Designing a minibinder against acylphosphatase-1

The target is acylphosphatase-1: MAEGNTLISVDYEIFGKVQGVFFRKHTQAEGKKLGLVGWVQNTDRGTVQGQLQGPISKVRHMQEWLETRGSPKSHIDKANFNNEKVILKLDYSDFQIVK

The starting design is an 86-residue minibinder: SNEKEEENFTPEEMLEVFSLMVEILTRQIRGGQVNRREIRQVAAVVEAEFRVFARRLRAMGEYGVLRRLRERQRGLQRLVAAVLAQ

Here is the predicted structure of the unmutated complex.
């Protein structure tokens, strides 16, 4: 049964106490656990940004994690999601931390 | 995890996921982010997902939710037909 097999891509930016708290490492781990691909990066603005790709149901789970959980020492003020689109194939082979 | 969480969405979860899928694709089409070939391909993927969810809802006797799912599908079909007719 192929529930939630439709692939989507979503860009994100997370605001709060999200740098210096292992947020990128935990984001990568959660993304991999859900079978997602993409990337995560610290910004010069003190936020964390990136892209998620994978089955829509798993991307939704990851979005919820990014909005409400994050790493143990983080504090999430808000999460913005942009450029949501249905895609025909994944653009990445893994979930990378980007410098 | 239990068998319920691992194997099946609830009827409401199926509708929510499908509705979001239709919404995302609608924005892509109206925003000009996909060409005519891509529209046909992506629409076909969403149609396949409809058939899977519809089969599950029918098996569960959830005809009210199925009706709502079909309305989402029909809305997308009308949009795709209108765009491809241009």
């Amino acid at each position: 049964m192929a529930e939630g097999n439709t692939l989507i891509s979503v860009d994100y930016e997370i605001f709060g106490k999200v740098q210096g708290v292992f947020f990128r490492k935990h984001t990568q781990a959660e993304g991999k656990k859900l079978g997602l691909v993409g990337w995560v990066q610290n910004t010069d603005r003190g936020t964390v940004q990136g892209q998620l790709q994978g089955p829509i149901s798993k991307v939704r789970h990851m979005q919820e994690w990014l909005e409400t959980r994050g790493s143990p020492k983080s504090h999430i003020d808000k999460a913005n999601f942009n450029n949501e689109k249905v895609i025909l194939k994944l653009d990445y082979s893994d979930f990378q931390i980007v410098k | 995890s239990n068998e319920k969480e691992e194997e099946n969405f609830t009827p409401e979860e199926m509708l929510e996921v499908f509705s979001l899928m239709v919404e995302i694709l609608t924005r892509q089409i109206r925003g000009g982010q996909v060409n005519r070939r891509e529209i046909r391909q992506v629409a076909a993927v969403v149609e396949a997902e409809f058939r899977v969810f519809a089969r599950r809802l029918r098996a569960m006797g959830e005809y009210g939710v199925l009706r709502r799912l079909r309305e989402r599908q029909r809305g997308l079909q009308r949009l795709v037909a209108a765009v491809l007719a241009q």

The site combines the target's N-terminal loop (through T6), the strand residue I8, a helix carrying I56, S57 and R60, and a loop running from E84 to L88. The binder meets it mainly with helices 2 and 3. Every structure and outcome described here is a computational prediction, and none has been measured.

Each variant is compared with the reference, meaning the best design so far, which at first is the starting design. All mutations are in the binder.

1. What does F9L do in a binder loop, where the phenylalanine rests against the target's E3 and S57? Result: the variant ranks about level with the reference, which stays in place. L9 makes no lasting contact with the target, and the binder shifts its position. The ring may influence how the binder sits, but its contacts appear dispensable.

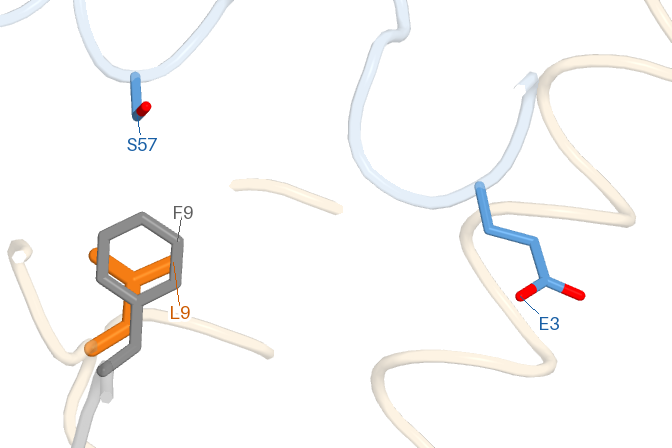
F9L beside target E3 and S57, with the old side chain in gray, the new one in orange and target residues in blue. The close-ups each come from a single predicted structure, whose polar contacts are dashed; a bond that most other predictions lack is treated as absent in the text.

2. V42, on binder helix 3, lies against the target's V86 and L88. How does V42Y fare? Result: it ranks lower, and valine stays. The prediction no longer settles on a reliable binding arrangement. A plausible reading is that tyrosine's long, rigid ring and polar hydroxyl fit poorly against these aliphatic side chains.

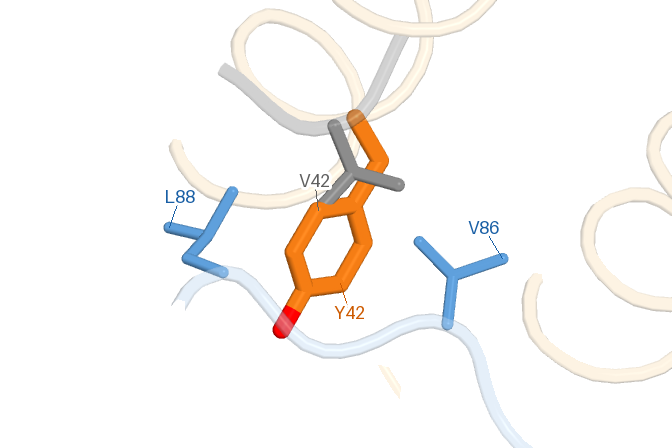
V42Y with target V86 and L88.

3. R56, farther along binder helix 3, only grazes the target's E3. What happens when R56Q removes its positive charge? Result: the ranking is essentially unchanged, and the mutation is not kept. Q56 has no stable target contact. Elsewhere, binder F9 picks up target N5, and binder E49 hydrogen bonds to the backbone and side chain of target T6. The glancing arginine contact probably contributes little.

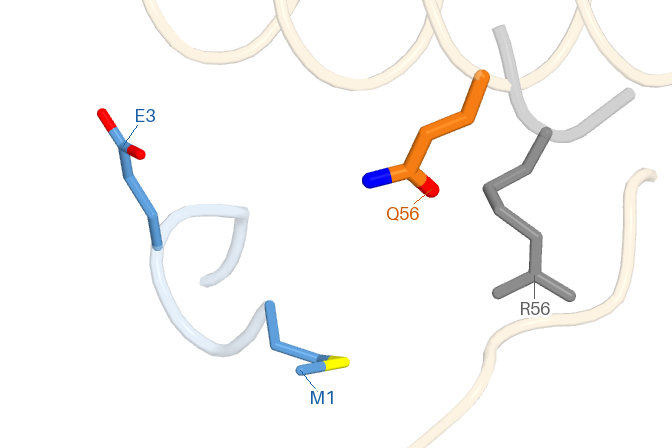
R56Q with target M1 and E3.

4. What about V45W, which puts the largest side chain where a helix 3 valine touches the target's T6? Result: the mutation is expected to hurt badly and is dropped. The binder cannot be placed on the target with confidence. The likely trouble is space, since an indole in place of a compact valine could hold the helix away from the target's surface.

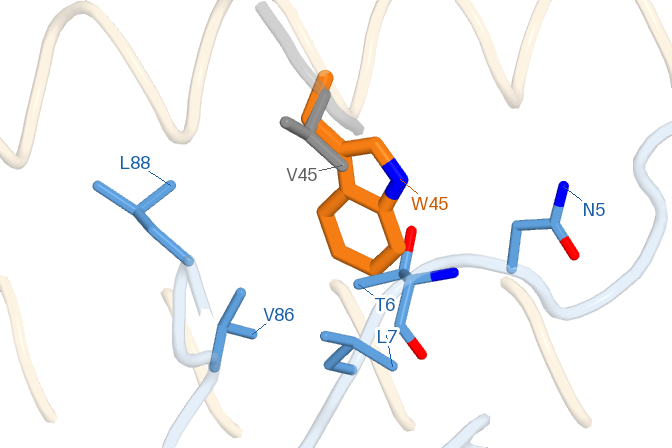
V45W laid onto the reference pose, with target N5, T6, L7, V86 and L88.

5. Binder Q41, on helix 3, leans on the target's L88. Does Q41E, which keeps the shape and adds a negative charge, make a difference? Result: the two designs rank about the same, so the reference stands. E41 still lies against L88. This contact presumably uses the side chain's methylene groups, which glutamine and glutamate share.

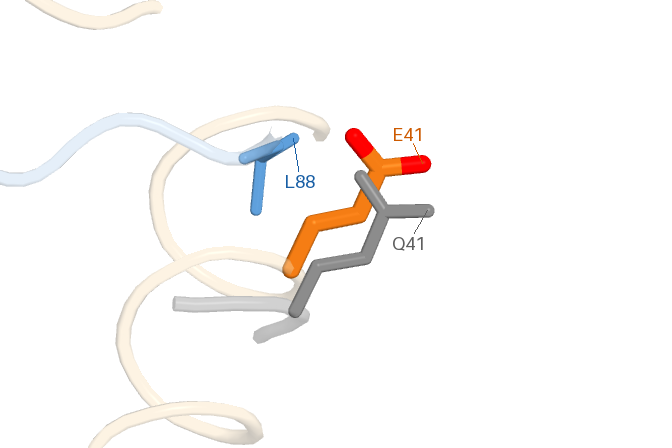
Q41E with target L88.

6. How does V42N fare, with a small polar amide replacing the valine that meets target V86 and L88? Result: it ranks far lower and is set aside. No dependable bound arrangement emerges. Asparagine is close to valine in size, so polarity is the likelier problem. An amide pressed against hydrocarbon side chains gives up hydrogen bonds to water, and those side chains cannot replace them.

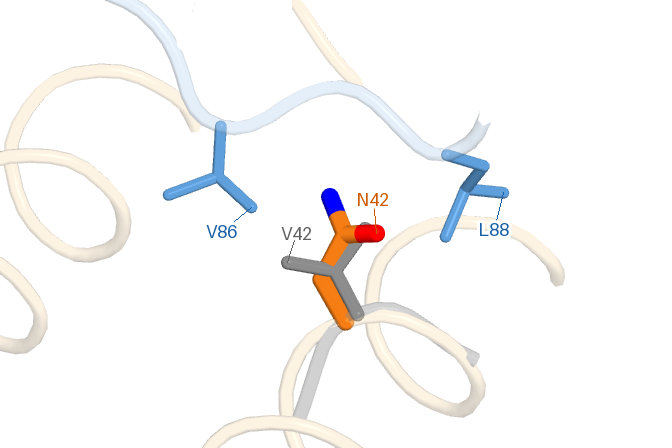
V42N laid onto the reference pose, with target V86 and L88.

7. E49, on binder helix 3, hydrogen bonds to the backbone of the target's G4. What does E49Y do? Result: the variant falls far below the reference, and glutamate stays. The binder's placement becomes uncertain. A carboxylate is well suited to accepting hydrogen bonds from a loop's exposed backbone NH groups, and tyrosine probably cannot put its hydroxyl in the same spot.

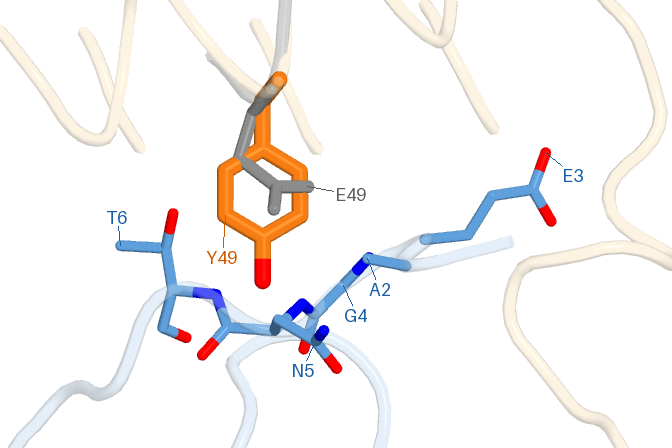
E49Y laid onto the reference pose, with target residues A2 through T6.

8. L20, on binder helix 2, sits against I56 and R60 of the target helix. What follows when L20E makes it acidic? Result: the effect is predicted to be neutral, and leucine is retained. E20 forms a salt bridge with R60 but loses the I56 contact, while binder E49 gains a hydrogen bond to target T6. The new polar interactions may roughly repay the lost packing.

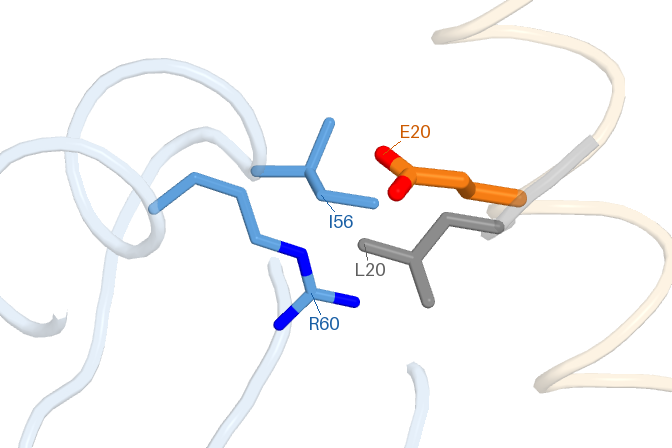
L20E with target I56 and R60.

9. What if E49W puts tryptophan in place of the glutamate that bonds to the target's G4 backbone? Result: this variant ranks far lower and is not kept. The prediction finds no convincing way to dock it. Tryptophan can donate a hydrogen bond but has no side-chain oxygen to accept one, and its bulk may also crowd the target's N-terminal loop.

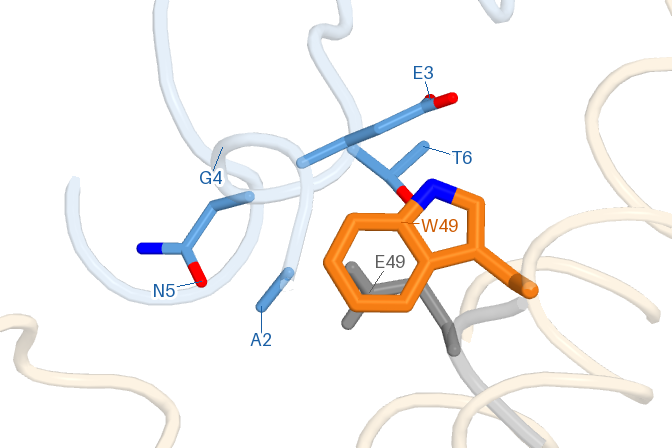
E49W with target residues A2 through T6.

10. M14, on binder helix 2, has no consistent contact with the target. What does a positive charge do here, in M14R? Result: the ranking holds about steady, and the reference is unchanged. R14 just brushes target E3, and binder E49 adds hydrogen bonds to the backbone and side chain of target T6. Opposite charges that meet so loosely, probably surrounded by water, seem to be worth little.

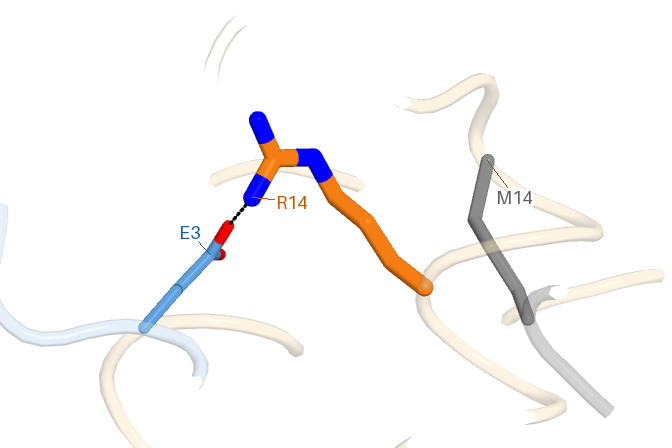
M14R with target E3.

11. Binder M21, on helix 2, touches both T6 in the target's N-terminal loop and I56 in its helix. What happens when M21A cuts it back to a methyl group? Result: the variant ranks far higher and becomes the reference. A21 keeps the T6 contact and gives up I56. Binder E49 gains hydrogen bonds to the backbone and side chain of T6, and binder V52 now meets target G4. Methionine may have been too bulky to let the loop settle against the binder. The same E49 bonds appear with R56Q and M14R without lifting the ranking, so they are unlikely to explain the gain alone.

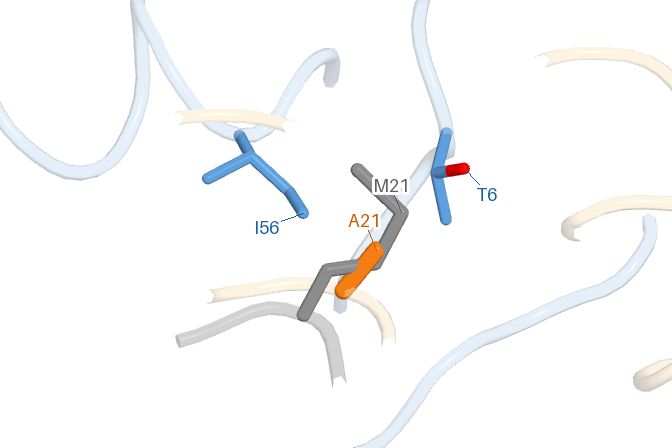
M21A with target T6 and I56.

12. Binder Q28, on helix 2, lies along target K85 and V86 and hydrogen bonds to the V86 backbone. With A21 now in place, how does Q28D do? Result: it is expected to hurt severely, so glutamine stays. The model gives no trustworthy placement of the binder. Aspartate is shorter and cannot donate a hydrogen bond, so it probably fails to match that backbone, even with a positive lysine nearby.

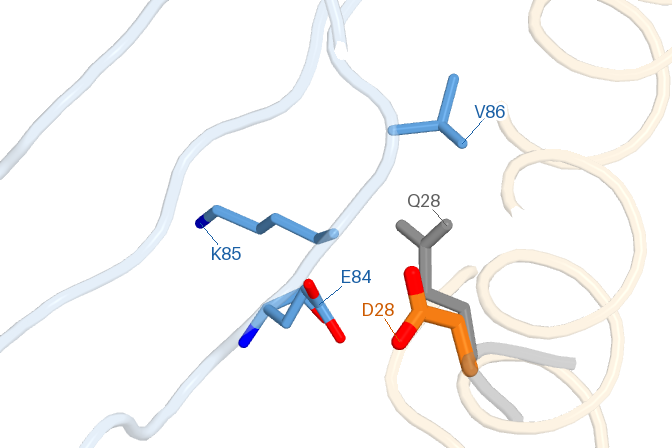
Q28D laid onto the reference pose, with target E84, K85 and V86.

13. V46, on binder helix 3, makes only marginal contact with the target's T6. Does V46N matter? Result: the variant ranks lower and is discarded. N46 has no persistent target contact, although binder L25 now touches target V86. These contacts do not readily explain the drop. Asparagine may be less favorable for the binder's own helix packing.

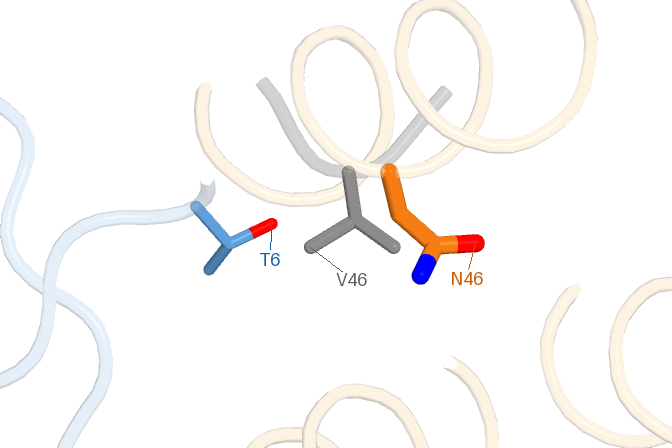
V46N with target T6.

14. What does V42L do, adding one carbon to the binder valine that rests on target V86 and L88? Result: it ranks higher, and the new reference carries both M21A and V42L. L42 keeps those contacts and also reaches target I87. Leucine seems to fill this hydrophobic patch more fully, without tyrosine's rigid bulk or asparagine's polarity. It also generally suits a helix better than valine does.

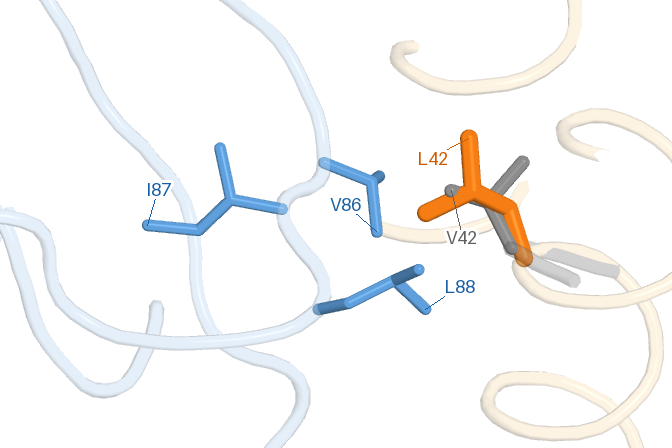
V42L with target V86, I87 and L88.

15. In this reference, binder E49 lies against target G4 and hydrogen bonds to the backbone of N5 and T6, as well as to the T6 side chain. How does E49F compare? Result: it ranks far lower, and the reference stays. The bound arrangement is no longer well defined. A phenyl ring can make none of those hydrogen bonds. As with tyrosine and tryptophan, lost bonding and added bulk could both contribute.

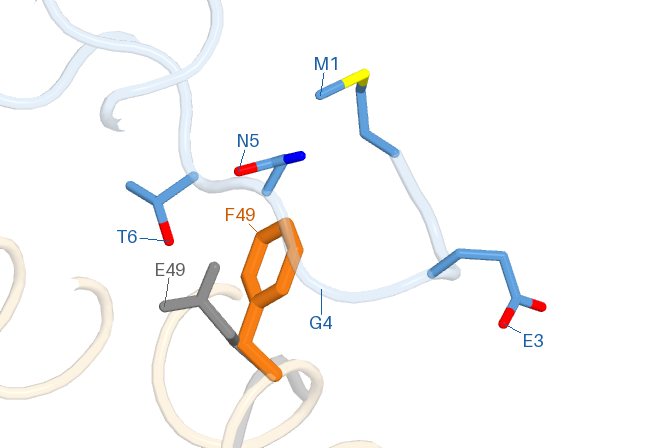
E49F laid onto the reference pose, with target M1, E3, G4, N5 and T6.

16. Binder E5, on helix 1, makes no regular contact with the target. What comes of shortening it with E5D? Result: there is no clear change in rank, and the mutation is left out. D5 has no regular contact either. That is consistent with a conservative swap that preserves the charge at a position outside the interface.

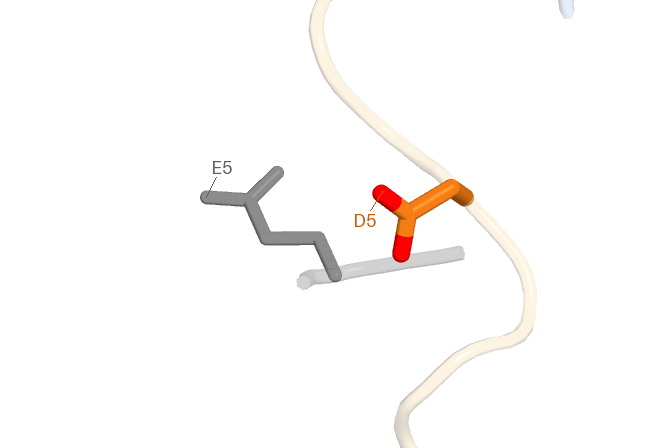
E5D with the reference binder laid onto the new pose and no target residue close enough to be drawn.

17. Binder R56 forms a salt bridge with the target's E3 in the current reference. What is the effect of R56V? Result: the variant roughly ties with the reference, which keeps its arginine. V56 loses the salt bridge and rests against target A2 instead. The new contact may compensate, but together with R56Q this suggests that a positive charge here is optional.

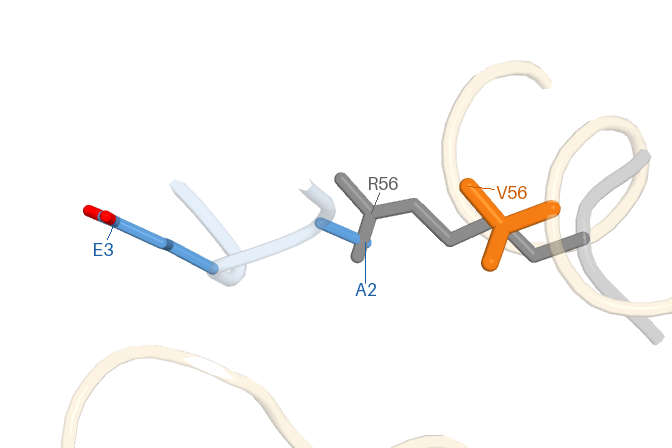
R56V with target A2 and E3.

18. What happens with Q28Y, which replaces the glutamine that touches target K85 and V86 and bonds to the V86 backbone? Result: the variant ranks far below the reference and is not adopted. Y28 still touches K85 but loses both the packing and the hydrogen bond with V86, while binder L25 gains a contact with that valine. Taken with Q28D, this suggests that the position needs glutamine's reach and amide group, and that packing nearby is a poor substitute.

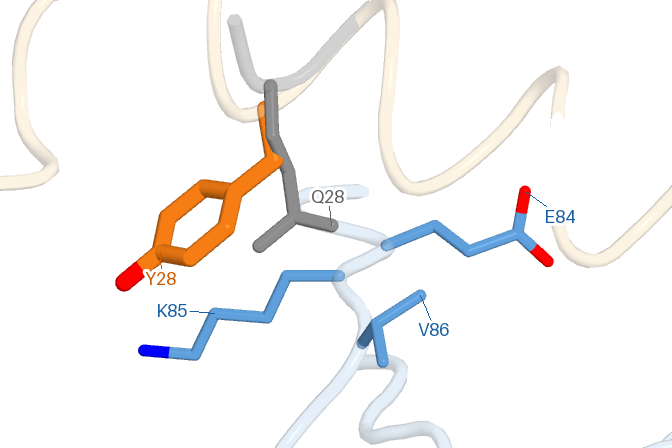
Q28Y with target E84, K85 and V86.

The best design overall carries M21A and V42L. It ranks far higher than the starting design, and its interface is predicted with confidence.

Its sequence is: SNEKEEENFTPEEMLEVFSLAVEILTRQIRGGQVNRREIRQLAAVVEAEFRVFARRLRAMGEYGVLRRLRERQRGLQRLVAAVLAQ

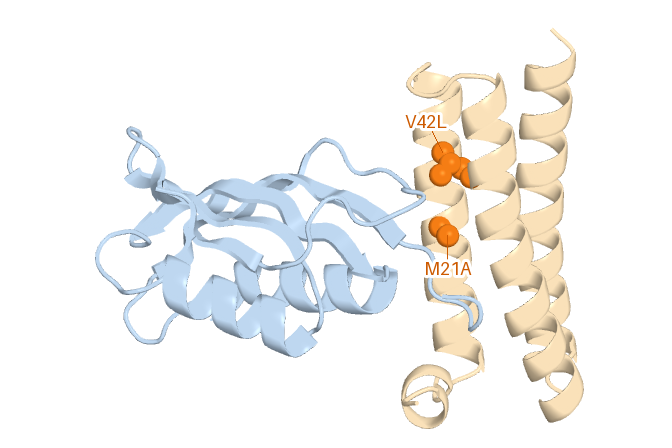
The whole final complex, with the target in pale blue, the binder in pale orange and the side chains changed by M21A and V42L as orange spheres.

What this target wants from a binder, as far as the predictions show, is hydrogen bonding to the backbone of its two loops, with closely fitted nonpolar side chains between them. They favor glutamate at binder position 49, facing target G4 to T6, and glutamine at binder position 28, facing target V86. Aromatic replacements at either position are expected to hurt greatly, as is aspartate at 28.

For packing, the predictions favor a small alanine at binder position 21, beside target T6, and leucine at binder position 42, against target V86 to L88. They argue against large rings at binder positions 42 and 45 and against asparagine at 42 and 46. Binder I24 also lies against target I8 and E84 to V86, and binder R27 forms a salt bridge with target E84, though no variant tests either one.

Binder positions 5, 9, 14, 20, 41 and 56 tolerate the mutations tried, and adding or removing a salt bridge among them leaves the ranking about the same. The predictions therefore favor preserving the binder's Q28 and E49, then adjusting the size of the nonpolar side chains around them.